Engineer: The target is a histidine kinase/HSP90-like ATPase domain-containing protein from Actinoplanes: MSPLRMLAPPAHTRVLLTWELTSDTDLRVVRDGILRYLVSVSPGPEDPSAGPAVAEAICLVMTELAGNALRHGSPPVVVRLLSDEACYLLDVSDHDVDGVPRQPEPHPDFRAGGRGLRIALSMAEQVCWHVDGDAKHVWATFRRHDVVPPC

The starting binder is a nanobody, numbered sequentially along the chain: EVQLVESGGGVVQPGGSLRLSCAASGFTIKFWEMYWYRQAAGIERELIASIEPGGTTDYVKSVKGRFTISRDNSENTMYLQMNSLRAEDTGLYYCAKIPQGVNADDDPGDPDNLYWGQGTLVTVSS

Predicted structure:
Amino acid sequence: MSPLRMLAPPAHTRVLLTWELTSDTDLRVVRDGILRYLVSVSPGPEDPSAGPAVAEAICLVMTELAGNALRHGSPPVVVRLLSDEACYLLDVSDHDVDGVPRQPEPHPDFRAGGRGLRIALSMAEQVCWHVDGDAKHVWATFRRHDVVPPC
Amino acid sequence: EVQLVESGGGVVQPGGSLRLSCAASGFTIKFWEMYWYRQAAGIERELIASIEPGGTTDYVKSVKGRFTISRDNSENTMYLQMNSLRAEDTGLYYCAKIPQGVNADDDPGDPDNLYWGQGTLVTVSS
């Protein structure tokens, strides 16, 4: 397993959505909320394929990061969607500050999982982690549109 | 289940002080922006104070300098310290929280989009 890069997220992002999850949470509710929000802020139907692509990428990465935090981290798990002018930022935190987040490798018998996480993480521009106080954050960035500079 | 329970209301003379409490359950208060609202008779609820997860506070002009919002994360409780009370501060005081997955940039004054407590009555009279 290779460790994720430790880096603080971009400053000056604005919180859009927040969920606090416990061991009995429904990740479907988070995914549906992200989709509903991103559909509501889309400029219109003139390019309907462009909007759903970023929303699906965010939801895929959210499912893997939040699922991993719920299985292996220390609750409560907090999921936030944030933005600035160029990017969306997905932040998933828990209270396991001593665990270094790692990219799982496929197990030879395929029972260990991790293939979905590799594919999900490839959908983000950047995936990193940091510690802020008593919380560990794994965060990912996604372009809102073709904006320079990138996320 | 999310619950908010206000307490600490009562009758006080003008110029007096009260401290309101909002005991929270079903969520962890430190992760959420929290609000105090008040409602005078015959008037819609008005936002008077807020506190962000990072501790930043904000107040409407009519209470700024007299009221202080704070929280104790270990007790999962938010407070409103009210000093220099005036007759126009009389009303029902509510704490409030944005629901899971609601856009934090929306106007928090939409009562259909918030969790509310039952309120605690503050009466300022001589």
């Amino acid at each position: 397993m290779s460790p994720l890069r430790m880096l603080a997220p971009p400053a000056h992002t604005r919180v859009l959505l927040t969920w606090e999850l416990t061991s009995d949470t429904d990740l479907r509710v988070v995914r549906d909320g992200i989709l509903r929000y991103l559909v509501s802020v889309s400029p219109g139907p003139e390019d309907p394929s462009a909007g759903p692509a970023v929303a699906e990428a965010i939801c895929l990465v959210m499912t893997e990061l939040a699922g991993n935090a719920l299985r292996h981290g220390s609750p409560p798990v907090v999921v936030r969607l944030l933005s600035d002018e160029a990017c969306y930022l997905l932040d998933v935190s828990d209270h396991d500050v001593d665990g270094v987040p790692r990219q799982p490798e496929p197990h030879p018998d395929f029972r260990a999982g991790g293939r979905g996480l590799r594919i999900a993480l490839s959908m983000a521009e950047q995936v990193c982690w940091h510690v802020d106080g008593d919380a560990k954050h794994v965060w990912a960035t996604f372009r809102r549109h073709d904006v320079v500079p990138p996320c | 289940e999310v619950q908010l329970v206000e307490s600490g209301g009562g009758v006080v003379q003008p110029g007096g002080s009260l401290r309101l409490s909002c005991a929270a359950s079903g969520f962890t208060i430190k992760f959420w922006e929290m609000y105090w609202y008040r409602q005078a008779a015959g008037i819609e609820r008005e936002l008077i104070a807020s506190i962000e997860p990072g501790g930043t506070t904000d107040y409407v002009k009519s209470v700024k300098g007299r009221f202080t919002i704070s929280r104790d994360n270990s007790e999962n409780t938010m407070y409103l310290q009210m000093n220099s009370l005036r007759a126009e501060d009389t009303g029902l005081y509510y704490c409030a929280k944005i629901p899971q997955g609601v856009n934090a940039d929306d106007d928090p004054g939409d009562p259909d989009n918030l969790y509310w407590g039952q309120g605690t009555l503050v009466t300022v009279s001589s």

Analyst: All structures and binding effects here are computed predictions, and none is measured.

Engineer: What's the verdict on changing the binder's Q to H at position 100 and D to N at 105?

Analyst: Unfavorable: predicted binding is far weaker, so the starting sequence remains the working design. In the CDR3 loop, Q100 rests against target W19 and hydrogen-bonds to the backbone of target E20, while D105 forms a salt bridge with target R14. Histidine brings a rigid ring and asparagine removes the charge. Either could hurt, but the variant cannot be placed reliably, so its contacts are unknown.

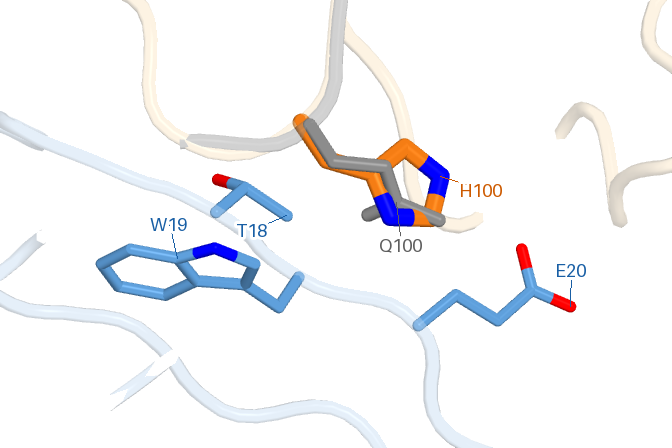
Q to H at binder position 100 beside target T18, W19 and E20, with the old side chain gray, the new one orange and target residues blue. Only one of the repeated predictions is pictured each time, with dashes for its possible hydrogen bonds; only those that persist from model to model count as bonds in the text.

Engineer: How does Q to D at position 100, N to P at 103 and A to N at 104 rank against the working design?

Analyst: Above it in predicted binding, and all three changes carry forward. D100 keeps glutamine's contacts. P103 still lies against target Y37 and adds L17, a nonpolar pairing that plausibly suits proline's ring. N104 keeps the backbone hydrogen bond to target L16 and also reaches V15. Together they appear to outweigh the loss of binder F31's contact with target E20 and binder D105's packing and salt bridge with target R14.

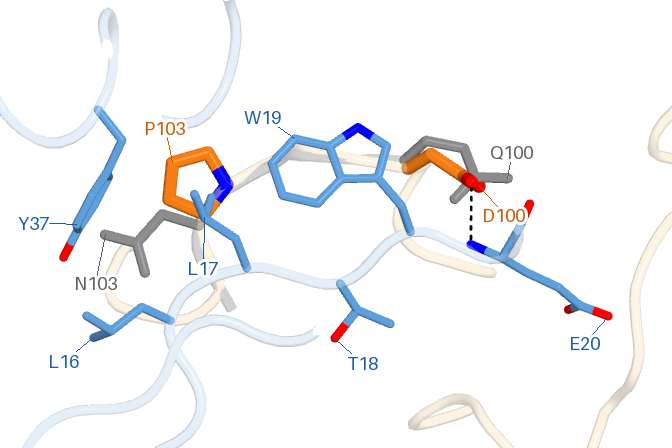
Q to D at position 100 and N to P at 103, with target L16 through E20 and Y37.

Engineer: After P to A at position 53, G to D at 54 and L to F at 114, does predicted binding go down?

Analyst: Yes, it goes down. Position 53, in CDR2, only grazes target R80 with either side chain, and the other two make no lasting target contact before or after. Binder N104 loses its packing against target V15, which may contribute, but no single change can be blamed.

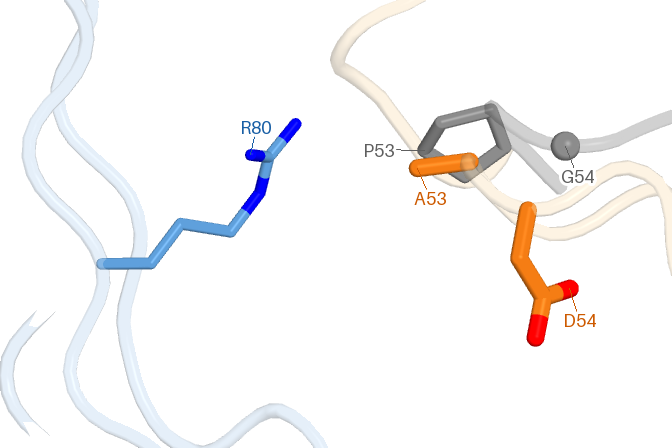
P to A at position 53 and G to D at 54, with target R80.

Engineer: If the binder carried K to N at position 30, G to Y at 101 and N to M at 104, would modelled binding get stronger?

Analyst: No, it would weaken sharply, with no dependable bound arrangement. In the working design, K30 forms a salt bridge with target D134, while G101 and N104 bond backbone to backbone with target T18 and L16. Asparagine cannot supply lysine's charge, and tyrosine may crowd the close backbone pairing.

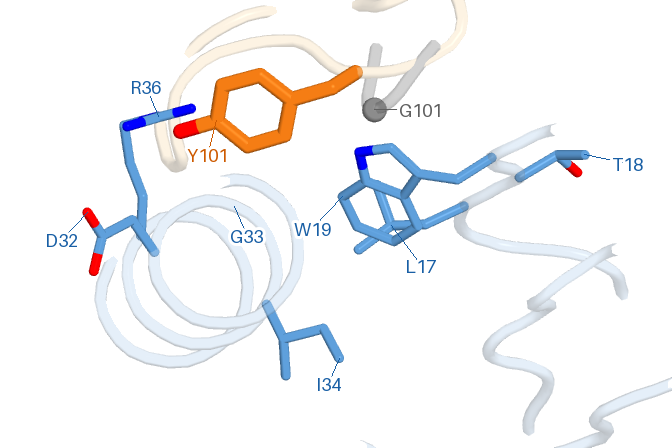
G to Y at position 101, overlaid on the earlier design's pose, with target L17 through W19, D32 through I34 and R36.

Engineer: Is G to N at position 109 with D to E at 112 expected to enhance affinity, reduce it or be neutral?

Analyst: It is expected to reduce affinity. Neither CDR3 position holds a steady contact with the target in either version, so the contacts don't explain the loss.

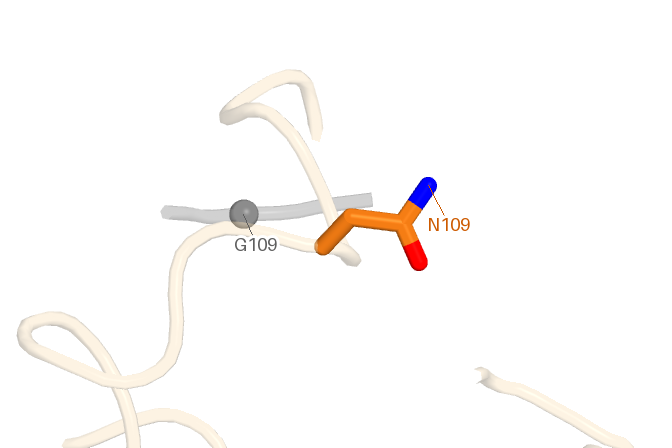
G to N at position 109, with the old binder overlaid on the new pose and no target residue close enough to draw.

Engineer: Is P to K at position 99 with G to N at 109 predicted to strengthen or weaken binding?

Analyst: It is predicted to weaken it greatly. Neither position engages the target before or after. Proline restricts the backbone, so P99 might hold the neighboring binding stretch in shape, but that is an inference.

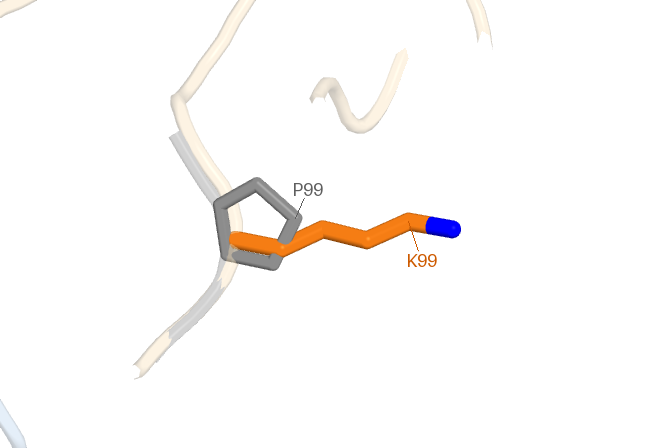
P to K at position 99, with no target residue in drawing range.

Engineer: What's the verdict on F to P at position 31, D to N at 100 and G to A at 101?

Analyst: Unfavorable: computed binding is much weaker, and no trustworthy pose emerges. F31, in CDR1, normally nestles against target P76, V78 and H95, and its backbone hydrogen-bonds to target R80. Proline removes the aromatic ring and constrains that backbone. The other changes alter residues that hold target T18, W19 and E20, so both loops may suffer.

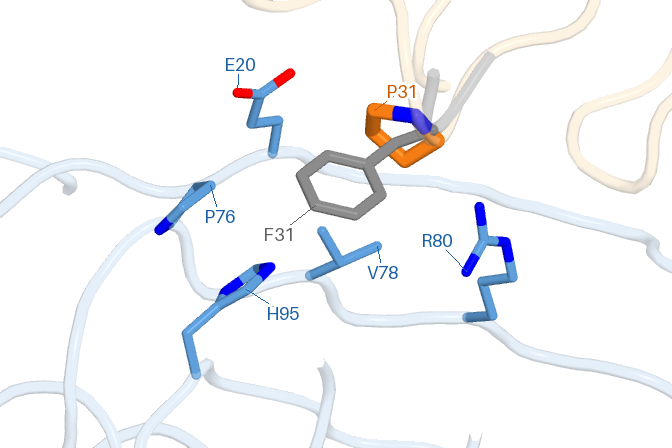
F to P at position 31, overlaid on the earlier design's pose, with target E20, P76, V78, R80 and H95.

Engineer: Where does I to L at position 98, N to D at 104 and D to A at 106 rank?

Analyst: Below the working design in predicted binding. D104 keeps the backbone bond to target L16 but loses asparagine's packing against V15. A charged group may suit that nonpolar neighbor poorly. Positions 98 and 106 have no stable target contact either way, though they could act indirectly.

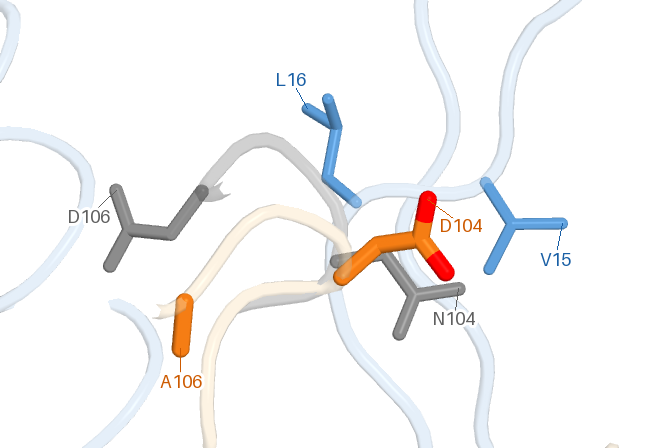
N to D at position 104 and D to A at 106, with target V15 and L16.

Engineer: Does modelled binding drop after G to N at position 109 and P to Y at 111?

Analyst: No, it stays about level, and the working design is unchanged. Neither the old nor the new residues settle against the target. N109 looks tolerable here, which points tentatively to E112 and K99 in the earlier losses that included it.

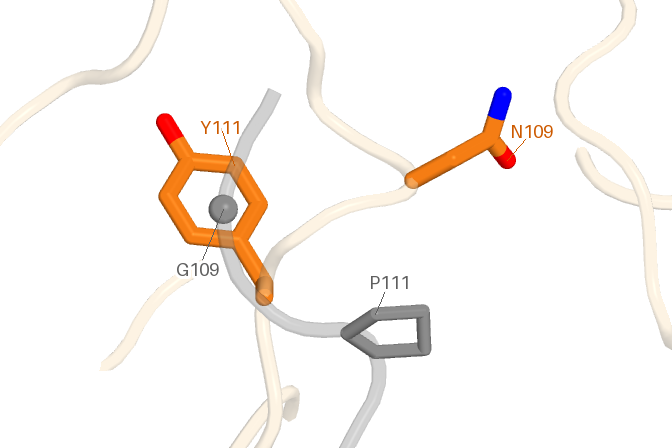
G to N at position 109 and P to Y at 111, with the old binder overlaid on the new pose and no target residue near enough to show.

Engineer: Would D to N at position 100, V to I at 102 and P to N at 103 make predicted binding stronger?

Analyst: No, it would weaken instead. N100 preserves the contacts with target W19 and E20, and position 102 still only brushes target L16 and L17. N103 keeps target Y37 but loses L17. The salt bridge from binder D105 to target R14 returns without rescuing the variant, which suggests, without proving, that proline's packing matters more.

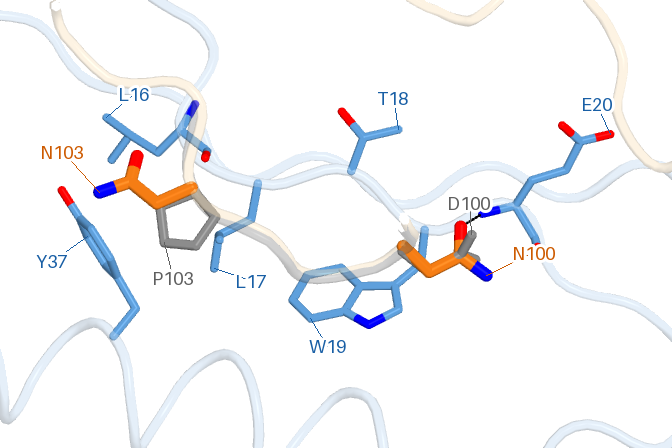
D to N at position 100 and P to N at 103, with target L16 through E20 and Y37.

Engineer: How would you classify P to A at position 53 with D to A at 106?

Analyst: Affinity-enhancing in the predictions, and this becomes the working design. A53 skims target R80 just as proline does, and position 106 has no persistent target contact either way, so the contacts leave the gain unexplained. Both changes appear in earlier losing variants, where their companions may be responsible.

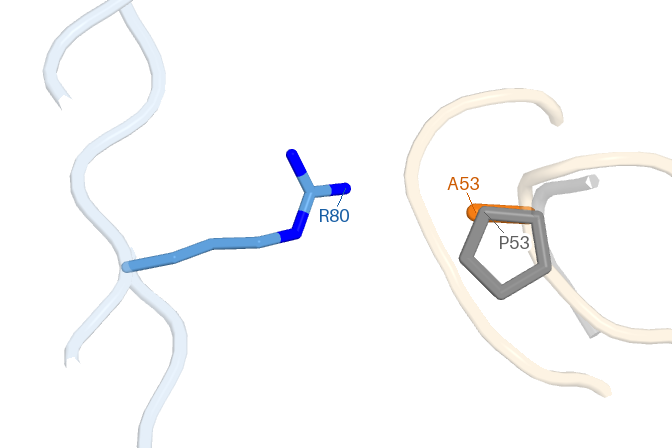
P to A at position 53, with target R80.

Engineer: Should I expect I to L at position 98 with D to E at 112 to strengthen or weaken binding?

Analyst: The pair is predicted to weaken it. Neither site makes steady target contact before or after. Each change now features in two losing variants, so even conservative replacements may disturb how CDR3 is supported.

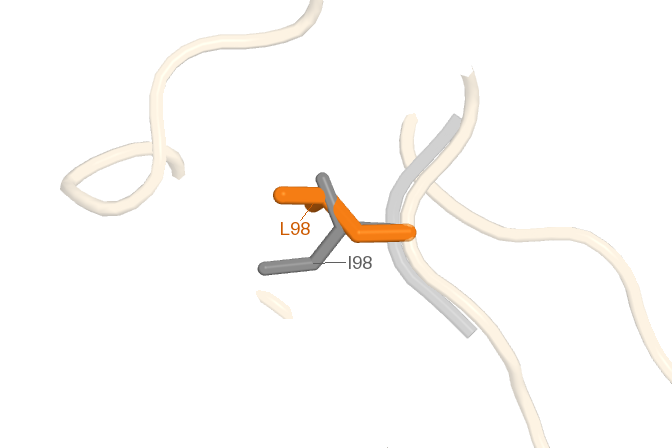
I to L at position 98, with no target residue close enough to draw.

Engineer: What's the verdict on A to D at position 53 and D to I at 100?

Analyst: Unfavorable: predicted binding is far weaker, and the binder's placement is uncertain. A53 sits at the edge of target R80, yet an opposite charge there brings no evident rescue. D100 holds target W19 and the E20 backbone, and isoleucine, branched and nonpolar, may fit that partly polar site badly. The two effects can't be separated.

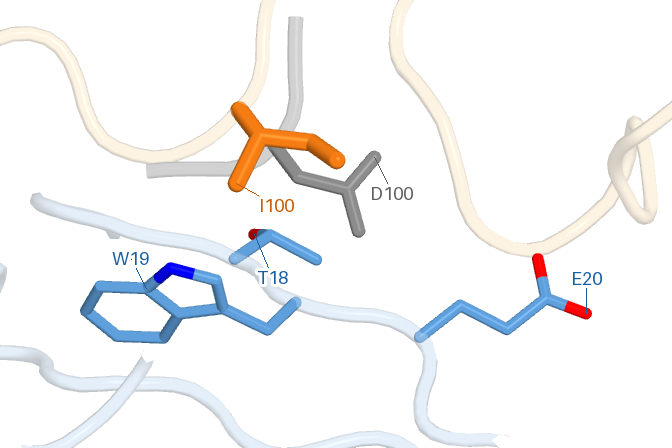
D to I at position 100, with target T18, W19 and E20.

Engineer: How does G to F at position 101 with P to M at 103 compare with the working design?

Analyst: Far below it in modelled binding, with no reliable pose. Phenylalanine adds bulk where glycine pairs with the backbone of target T18, and flexible methionine replaces the compact ring against target L17 and Y37. Crowding, a looser loop or both could be responsible.

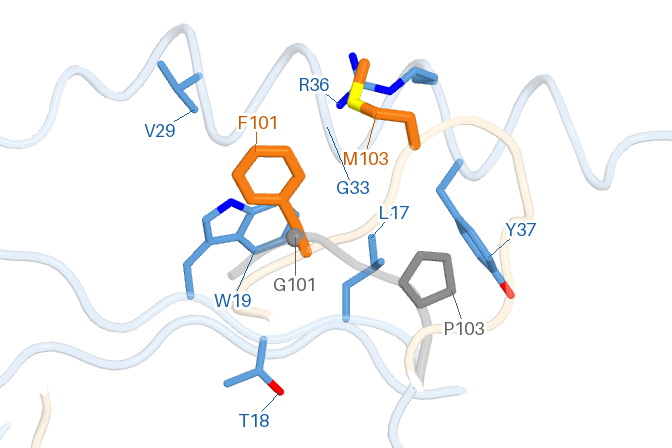
G to F at position 101 and P to M at 103, overlaid on the earlier design's pose, with target residues including L17, T18, W19 and Y37.

Engineer: With P to K at position 99, G to N at 109 and N to L at 113, does computed binding fall?

Analyst: Yes, it falls. None of these positions grips the target in either form, so there is no direct explanation. Both variants containing K99 lose ground, consistent with a shaping role for proline.

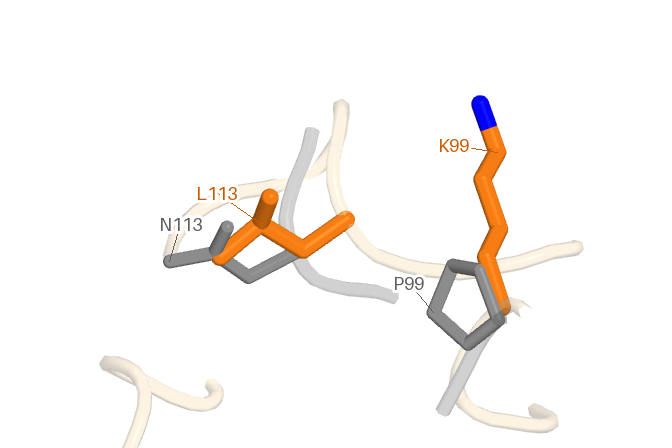
P to K at position 99 and N to L at 113, with no target residue in drawing range.

Engineer: If the binder carried P to Y at position 111 and N to L at 113, would predicted binding improve?

Analyst: No, it would weaken. Again, neither site has a lasting target contact before or after. Since Y111 also appears in a neutral variant, L113 is the likelier cause, though the backgrounds differ.

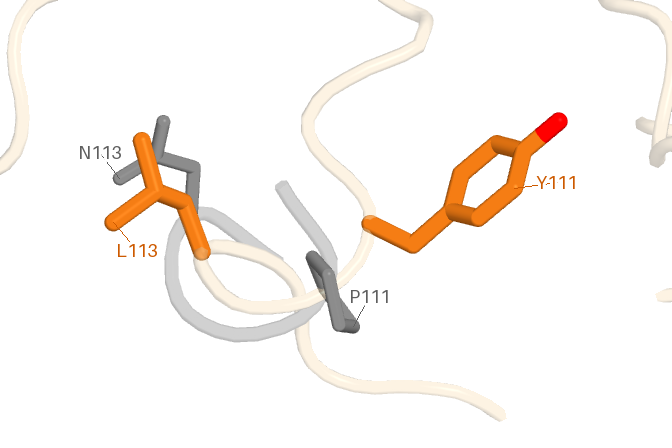
P to Y at position 111 and N to L at 113, with no target residue near enough to show.

Engineer: How do you classify A to D at position 53 with G to L at 101?

Analyst: Strongly affinity-reducing in the predictions, with no convincing bound arrangement. Aspartate adds charge near target R80, and leucine may obstruct the backbone pairing with target T18. Every variant replacing G101 fares far worse, but each carries other changes, and D53 also appears in another large loss.

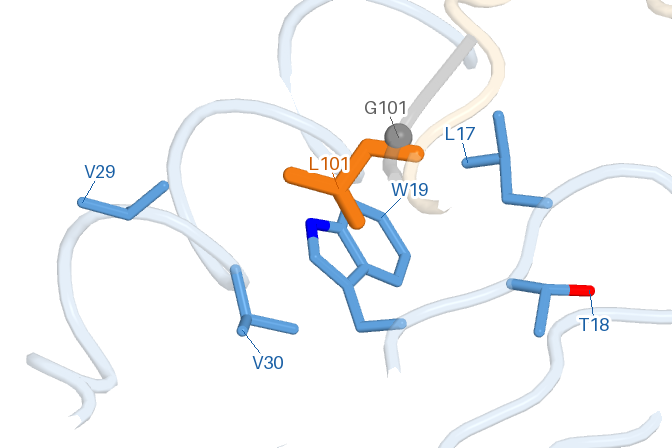
G to L at position 101, overlaid on the earlier design's pose, with target L17, T18, W19, V29 and V30.

Engineer: Which design is best overall?

Analyst: The one carrying P to A at position 53, Q to D at 100, N to P at 103, A to N at 104 and D to A at 106. Its predicted binding is far better than the starting design's, with moderate confidence in the modelled interface. Its sequence is: EVQLVESGGGVVQPGGSLRLSCAASGFTIKFWEMYWYRQAAGIERELIASIEAGGTTDYVKSVKGRFTISRDNSENTMYLQMNSLRAEDTGLYYCAKIPDGVPNDADPGDPDNLYWGQGTLVTVSS

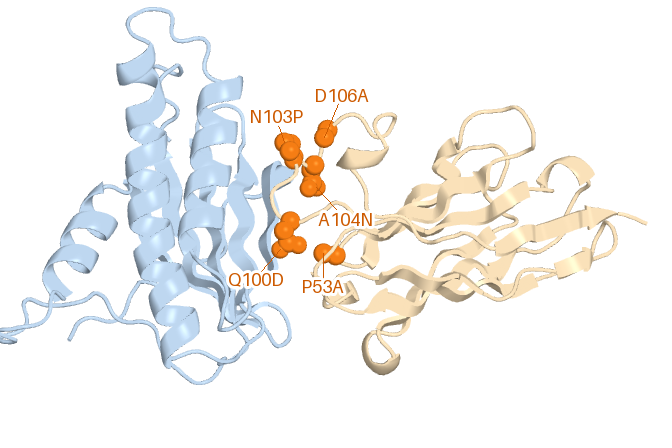
The final complex, with the target pale blue, the binder pale orange and side chains that differ from the start as orange spheres.

Engineer: What does this target want from a binder?

Analyst: The predictions favor a CDR3 lying along the target strand from V15 to E20. That means a small polar residue at binder position 100 against target W19 and the E20 backbone, and glycine at 101 for pairing with target T18. They favor proline at 103 against target L17 and Y37, and neutral asparagine at 104, touching target V15 while its backbone bonds to L16.

CDR1 supplies the rest of the modelled interface. Binder T28 and W32 hydrogen-bond to target E20, and positively charged K30 pairs with target D134. The aromatic F31 covers target P76, V78 and H95, while W32 covers target T18 through E20. T28 and W32 are never varied, so their case rests on contacts alone.

The predictions also favor alanines at binder positions 53 and 106 together, and the salt bridge to target R14 appears dispensable. They argue against adding a side chain at 101, placing histidine or isoleucine at 100, putting aspartate at 53 or 104, and removing F31 or P99. Even I98, D112 and N113, which lack steady target contacts, seem best left alone. Because every variant combines changes, each single-position preference remains an inference.